A phenylalanine sits on a β-strand of the target, a secretion system C-terminal sorting domain-containing protein from Ignavibacteriota. This aromatic ring belongs to the patch of strands and loops that an antibody Fv is designed to recognise. All structures and binding outcomes here are computed, and none has been tested by experiment.

Target sequence: MISVNSFALFQNYPNPFNPTTTIRFALPVESRVKINIYNSLGQLVETLADKDMKSGYHEISFNASRLASGVYFYKLNSGNFVETRKMLLMK

Starting Fv: VH: EVQLVESGGGVVQPGGSLRLSCVASGFTIRNYIMNWVRQAPGKGLEWVAFVIVRINEKYYAESVRGRFTISRDDSKNTVFLQMDSLRPEDTAIYYCAKEGMDLDSQDPINALDHWGQGTLVTVSS VL: QSALTQPASVSGSPGQSITISCTGTSSNIGFNNGVSWYRQHPGEAPKAIIFDVSKRLSGISNRFSGSKFGNTASLTISGLQAEDEADYYCAADGMAELVLFGGGTKVTVL

Predicted starting complex, target first:
Amino acid sequence: MISVNSFALFQNYPNPFNPTTTIRFALPVESRVKINIYNSLGQLVETLADKDMKSGYHEISFNASRLASGVYFYKLNSGNFVETRKMLLMK
Amino acid sequence: EVQLVESGGGVVQPGGSLRLSCVASGFTIRNYIMNWVRQAPGKGLEWVAFVIVRINEKYYAESVRGRFTISRDDSKNTVFLQMDSLRPEDTAIYYCAKEGMDLDSQDPINALDHWGQGTLVTVSS
Amino acid sequence: QSALTQPASVSGSPGQSITISCTGTSSNIGFNNGVSWYRQHPGEAPKAIIFDVSKRLSGISNRFSGSKFGNTASLTISGLQAEDEADYYCAADGMAELVLFGGGTKVTVL
Repeated sequence: MISVNSFALFQNYPNPFNPTTTIRFALPVESRVKINIYNSLGQLVETLADKDMKSGYHEISFNASRLASGVYFYKLNSGNFVETRKMLLMK
Repeated sequence: EVQLVESGGGVVQPGGSLRLSCVASGFTIRNYIMNWVRQAPGKGLEWVAFVIVRINEKYYAESVRGRFTISRDDSKNTVFLQMDSLRPEDTAIYYCAKEGMDLDSQDPINALDHWGQGTLVTVSS
Repeated sequence: QSALTQPASVSGSPGQSITISCTGTSSNIGFNNGVSWYRQHPGEAPKAIIFDVSKRLSGISNRFSGSKFGNTASLTISGLQAEDEADYYCAADGMAELVLFGGGTKVTVL
């Protein structure tokens, strides 16, 4: 495992996805992690994580089988680190 | 080499219609988001619409919603913008632009990485 | 009326650094990392120079750098050169309005 020096939120893969994608992120220290999914109107449609996680690289699977095709955002909050990325659901 | 060539601009009266075309070469539009962006004379850039080509999912700026329709023809590698109920404030150069979000890339380019040279639409009486 | 606010103009002397600001809201620049920058020379189509806040497009000089803090993104051009004289636009992904542009900044090299 490669040592992690900073927080990071990576682009989901696959993207576009159908209906499952993997969201990867990095924590330089043990941190509280919250990951929320928003639709194109800014409405929260799912919370993927809200828990303490150890330092290192992490992956979380997201299954969007119940959602309509289109543009979505995934947002990671961990202390002062807040990042959001766009993803494309293509059923 | 990626190229985008817009056509179909011209002079039209208010309330009229025009259909713009954007022919792509050097890539297959089906794997991308294709955009129209306009620029009024002496003004800045304004996003108009995009389509997620593979699934034909369309999004519009509020200023054009209900009047403009983005579409595509995968077999001709072409994107269209049907503009109805045109107003003088729609006068602009209309650019076709490609997002760099590529299915084969682990680090896709989230930007309009290629643009055409634009086609001029003038709406005046 | 652009959704993202940029200064109308910024000037600098050759070799100096300049910074162009782009201020939005918590619904766009403050919400996500989908910030990009475009350069437009007179009579030409725009060209992308920065994406995802700070990543340079292929072939773009490392004199161009991007950052953001809160609701404001910034483009910095170091080692200013005559060819940098152009209009510069920021763009951001946003909720409800999925693509937003700034009003543009004219950069003048003195």

H: and L: mark the binder's heavy and light chains, each numbered sequentially, and unprefixed residues belong to the target. Each trial mutates the baseline, the best design so far.

## Trial 1

Problem: Would you expect H:F50M + H:D102L to destabilise the complex?

Solution: No, predicted stability stays about the same. In CDR-H2, H:Phe50 packs against Val71, whereas methionine only grazes it. H:102 stays peripheral to Asn15. New contacts, L:Leu98 with Val71 and an H:Asn110 hydrogen bond to Lys86, may compensate. The baseline is unchanged.

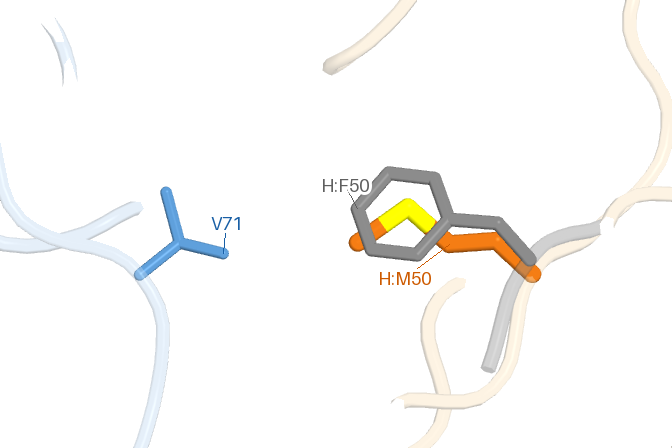
H:F50M beside Val71, with the old side chain gray, the new one orange and the target blue. These views use one predicted model apiece and draw its polar contacts as dashes; the discussion ignores those that don't recur across predictions.

## Trial 2

Problem: Does L:F31Q make this a better binder?

Solution: Yes, a far better one by prediction. This CDR-L1 phenylalanine lies against Tyr38, Phe73 and Thr84. Glutamine instead hydrogen-bonds to Lys75, packs on Val82 and adds a backbone-to-backbone bond with Thr84, while L:Met95 takes over Tyr38 and Phe73. An amide probably suits this polar stretch better than a ring does. The mutation is kept.

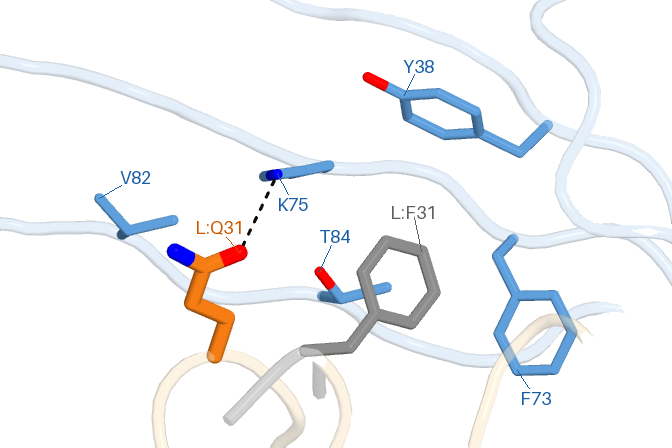
L:F31Q with Tyr38, Phe73, Lys75, Val82 and Thr84.

## Trial 3

Problem: What happens to binding with H:Y59Q + H:Q106N + L:M95L?

Solution: Predicted binding gets much weaker, and no reliable complex forms. In the baseline, H:Tyr59 covers Ser40 and Val71, H:Gln106 lies along Tyr13 and Pro14, and L:Met95 touches Tyr38, Gly42 and Phe73. Shorter replacements may not reach these partners, but their effects cannot be separated.

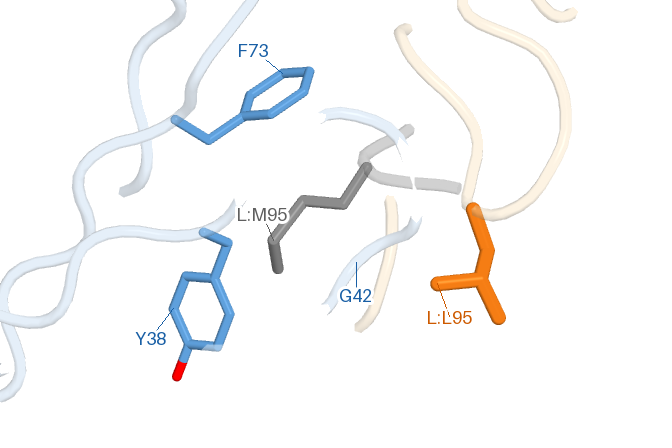
L:M95L laid onto the baseline pose, near Tyr38, Gly42 and Phe73.

## Trial 4

Problem: Is binding preserved in the H:F50L variant?

Solution: No, it is predicted to fall sharply. Leucine makes no consistent target contact where phenylalanine meets Val71, and H:Ile33 loses Leu88. The ring, and marginally methionine, may offer reach that branched leucine lacks.

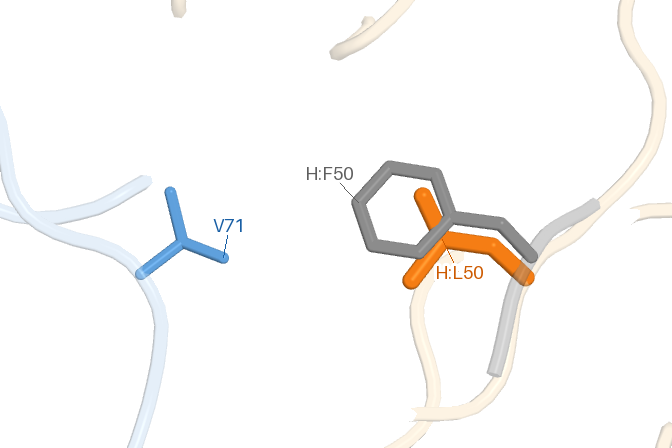
H:F50L beside Val71.

## Trial 5

Problem: Suppose someone swapped in H:E57W. Would that be an upgrade?

Solution: No, a large predicted downgrade, with no dependable docking. This CDR-H2 glutamate only brushes Ser69, so lost contacts do not explain the result.

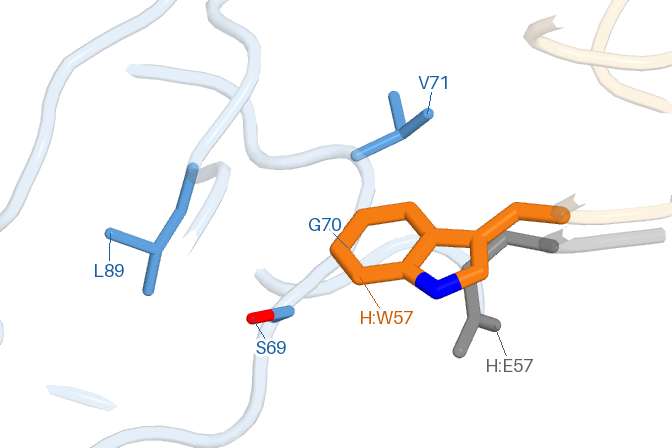
H:E57W near Ser69, Gly70, Val71 and Leu89.

## Trial 6

Problem: Does the Fv bind better with L:L98D?

Solution: No, far worse in the model, which cannot place it reliably. L:Leu98 in CDR-L3 rests on Ser40 and Phe73. Aspartate is shorter and would bring a charge against the ring, probably a poor exchange for hydrophobic packing.

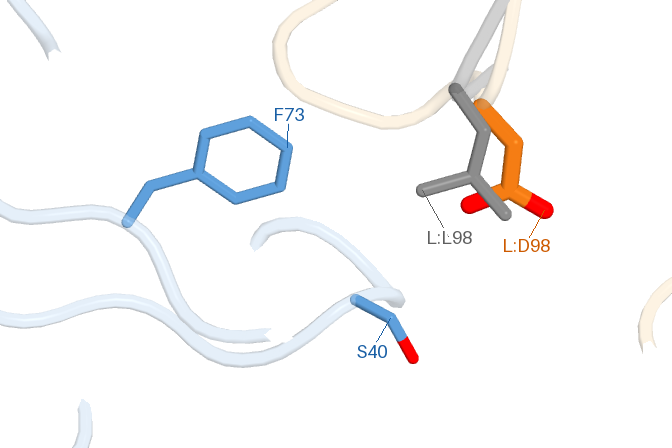
L:L98D laid onto the baseline pose, beside Ser40 and Phe73.

## Trial 7

Problem: Would you expect H:Y59I + L:N32S + L:N33K to destabilise the complex?

Solution: Yes, it is predicted to be less stable. Isoleucine loses the tyrosine's packing on Val71 and its hydrogen bond to that backbone. L:Lys33 keeps the asparagine's contacts but puts positive charge near Arg85. Either could hurt, while L:32 remains marginal at Thr84.

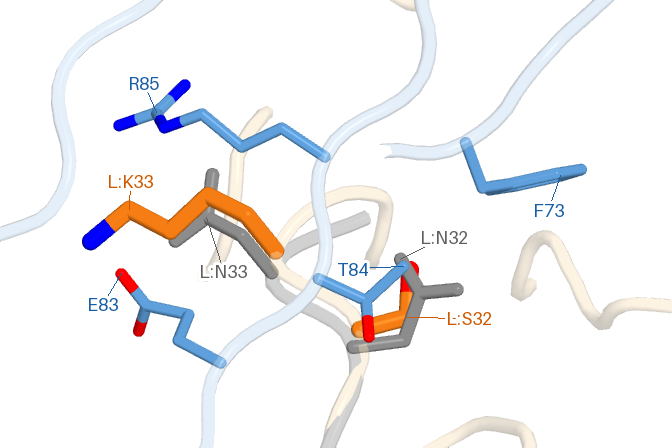
L:N33K + L:N32S with Phe73, Glu83, Thr84 and Arg85.

## Trial 8

Problem: Does H:M101H make this a better binder?

Solution: Yes, by prediction, and it joins the baseline. In CDR-H3, methionine's packing on Leu88 gives way to light histidine contacts with Asn15, Pro16 and Leu88. L:Asn33 gains a hydrogen bond to Glu83, but the H:Glu99–Lys86 salt bridge and bonds to Thr84 disappear. The contacts do not readily explain the gain.

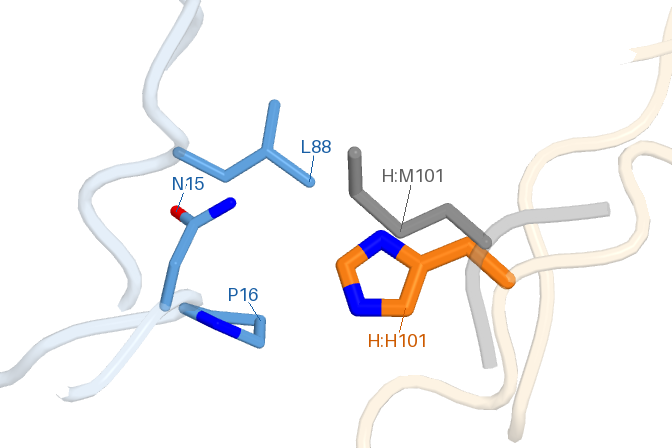
H:M101H with Asn15, Pro16 and Leu88.

## Trial 9

Problem: What happens to binding with H:I52N + H:Y59V + L:N32D?

Solution: It is predicted to weaken greatly, leaving no credible pose. H:Ile52 skirts hydrophobic Val71, Leu88 and Met90, and L:Asn32 skirts Phe73 and Thr84. Both become more polar, while valine cannot supply the side-chain hydrogen bond of H:Tyr59. Losing tyrosine is a recurring suspect, though never tested alone.

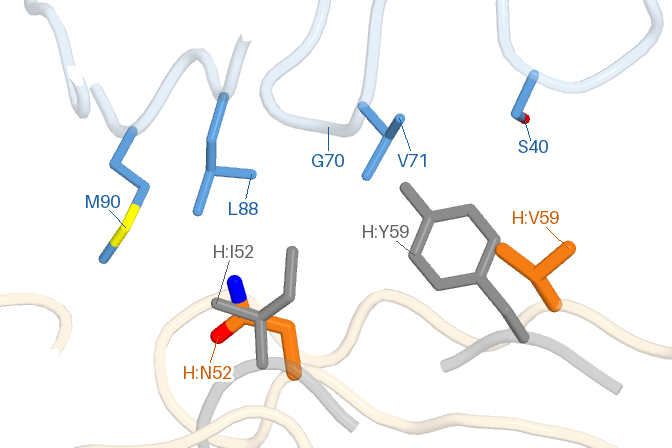
H:Y59V + H:I52N near Ser40, Gly70, Val71, Leu88 and Met90.

## Trial 10

Problem: Is binding preserved in the L:L98T variant?

Solution: No, predicted binding is greatly reduced, and docking becomes uncertain. Threonine is neutral, so charge alone is unlikely to explain the aspartate result. Both probably lack the nonpolar reach that leucine extends to Ser40 and Phe73.

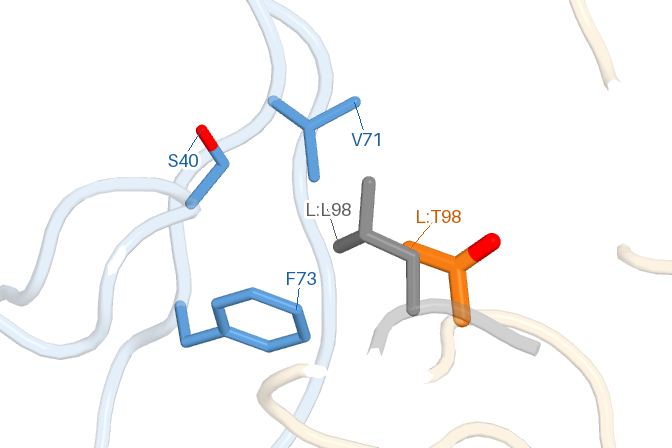
L:L98T near Ser40, Val71 and Phe73.

## Trial 11

Problem: Suppose someone swapped in L:N32Q + L:D93W. Would that be an upgrade?

Solution: Yes, a predicted upgrade, and both carry forward. In CDR-L3, L:Asp93 gives up its salt bridge to Lys86, but tryptophan spreads across Phe73, Thr84, Arg85 and Lys86. L:Gln32 only grazes Thr84. The broad indole packing is a plausible cause, although the pair is not separated.

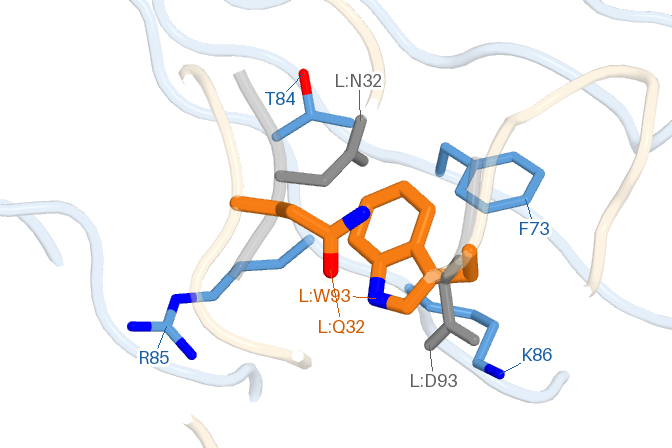
L:D93W + L:N32Q with Phe73, Thr84, Arg85 and Lys86.

## Trial 12

Problem: Does the Fv bind better with H:P108Q + L:Q32T + L:G94V?

Solution: Yes, the model favors it, and all are kept. H:Pro108 has no stable contact, whereas glutamine reaches Gln11 and hydrogen-bonds to Asn15. H:His101 now bonds to the Asn15 backbone, and the H:Glu99–Lys86 salt bridge returns. L:32 and L:94 remain on the fringes of Thr84 and Phe73. The polar network may drive the gain, but no mutation is isolated.

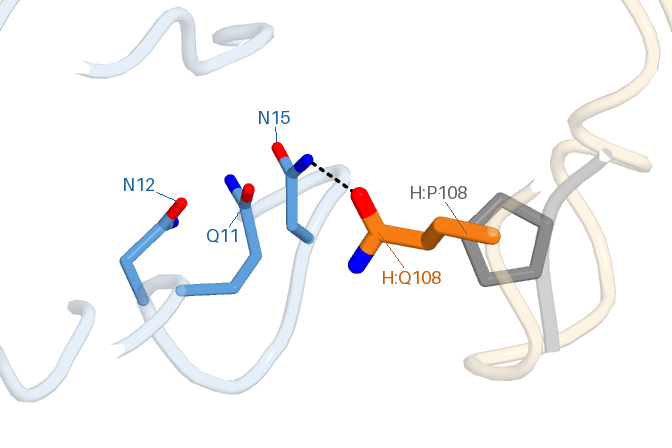
H:P108Q with Gln11, Asn12 and Asn15.

## Trial 13

Problem: Would you expect H:R54K + H:E57W + L:N33S to destabilise the complex?

Solution: Yes, predicted stability drops. Lysine keeps the arginine's contact with Met90. Tryptophan, which fits here, keeps glutamate's packing on Ser69 and bonds to its backbone. Serine adds hydrogen bonds to Thr84 and Arg85. These richer contacts leave the loss unexplained, though H:E57W also fares badly alone.

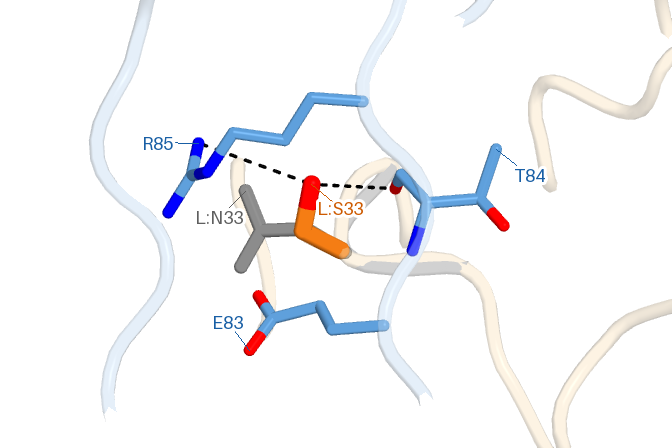
L:N33S with Glu83, Thr84 and Arg85.

## Trial 14

Problem: Does H:E99I + L:M95T + L:A96L make this a better binder?

Solution: No, a much worse one by prediction, with no trustworthy pose. Isoleucine cannot form the salt bridge to Lys86, and threonine probably falls short of Tyr38, Gly42 and Phe73. Leucine may crowd the spot where L:Ala96 pairs with the Ser40 backbone. Any of these could be responsible.

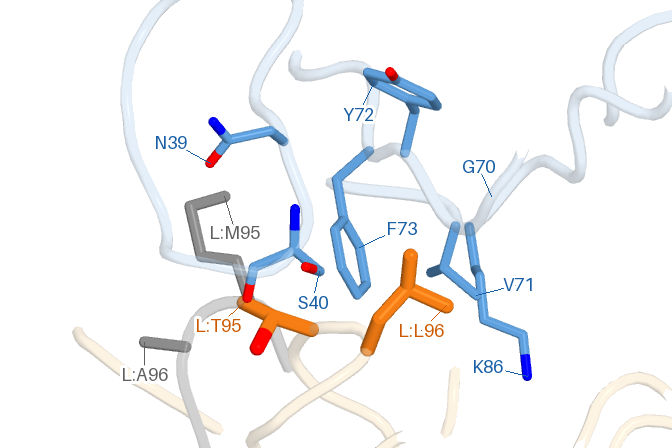
L:M95T + L:A96L laid onto the baseline pose, near Ser40, Val71, Phe73 and Lys86.

## Trial 15

Problem: What happens to binding with L:L98W?

Solution: Predicted binding gets weaker. Tryptophan retains Ser40 and Phe73 and adds Val71, but the L:Ala96–Ser40 backbone bond and L:Gln31 packing on Thr84 are lost. Its bulk probably displaces its neighbours, so this position seems to need the right size as well as hydrophobicity.

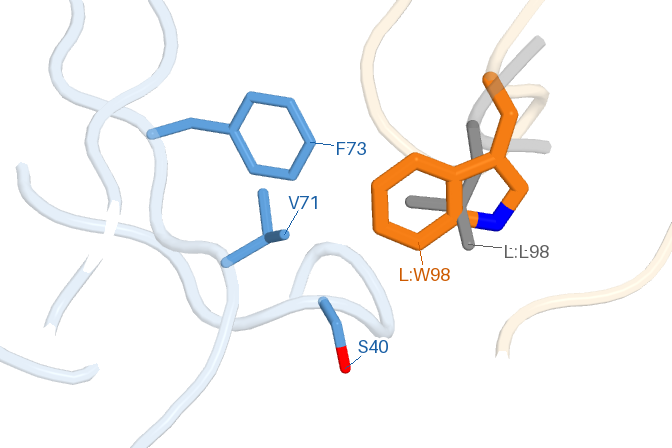
L:L98W with Ser40, Val71 and Phe73.

## What the target wants

The best design comes from trial 12 and is predicted to bind far better than the start. It carries H:M101H + H:P108Q + L:F31Q + L:N32T + L:D93W + L:G94V.

Final Fv: VH: EVQLVESGGGVVQPGGSLRLSCVASGFTIRNYIMNWVRQAPGKGLEWVAFVIVRINEKYYAESVRGRFTISRDDSKNTVFLQMDSLRPEDTAIYYCAKEGHDLDSQDQINALDHWGQGTLVTVSS VL: QSALTQPASVSGSPGQSITISCTGTSSNIGQTNGVSWYRQHPGEAPKAIIFDVSKRLSGISNRFSGSKFGNTASLTISGLQAEDEADYYCAAWVMAELVLFGGGTKVTVL

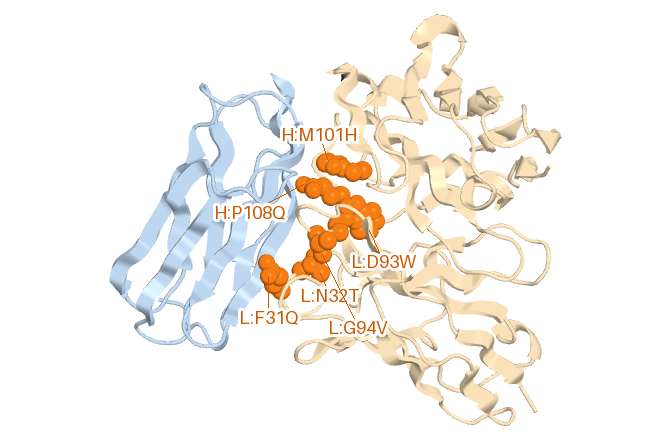
The final complex, with the target pale blue, the binder pale orange and mutated side chains as orange spheres.

Around Val71 and Phe73, the predictions favor well-fitted hydrophobic side chains: phenylalanine at H:50 and leucine at L:98, with H:Tyr59 and L:Met95 supported only by combined mutations. Along the Thr84 strand they favor glutamine at L:31 and, less certainly, tryptophan at L:93 against Lys86, which also pairs with H:Glu99. The Asn15 loop appears to suit hydrogen-bonding residues, histidine at H:101 and probably glutamine at H:108.

The predictions argue against small polar or oversized residues at L:98, leucine at H:50, tryptophan at H:57 and, tentatively, positive charge beside Arg85. Extra contacts alone do not guarantee better predicted binding.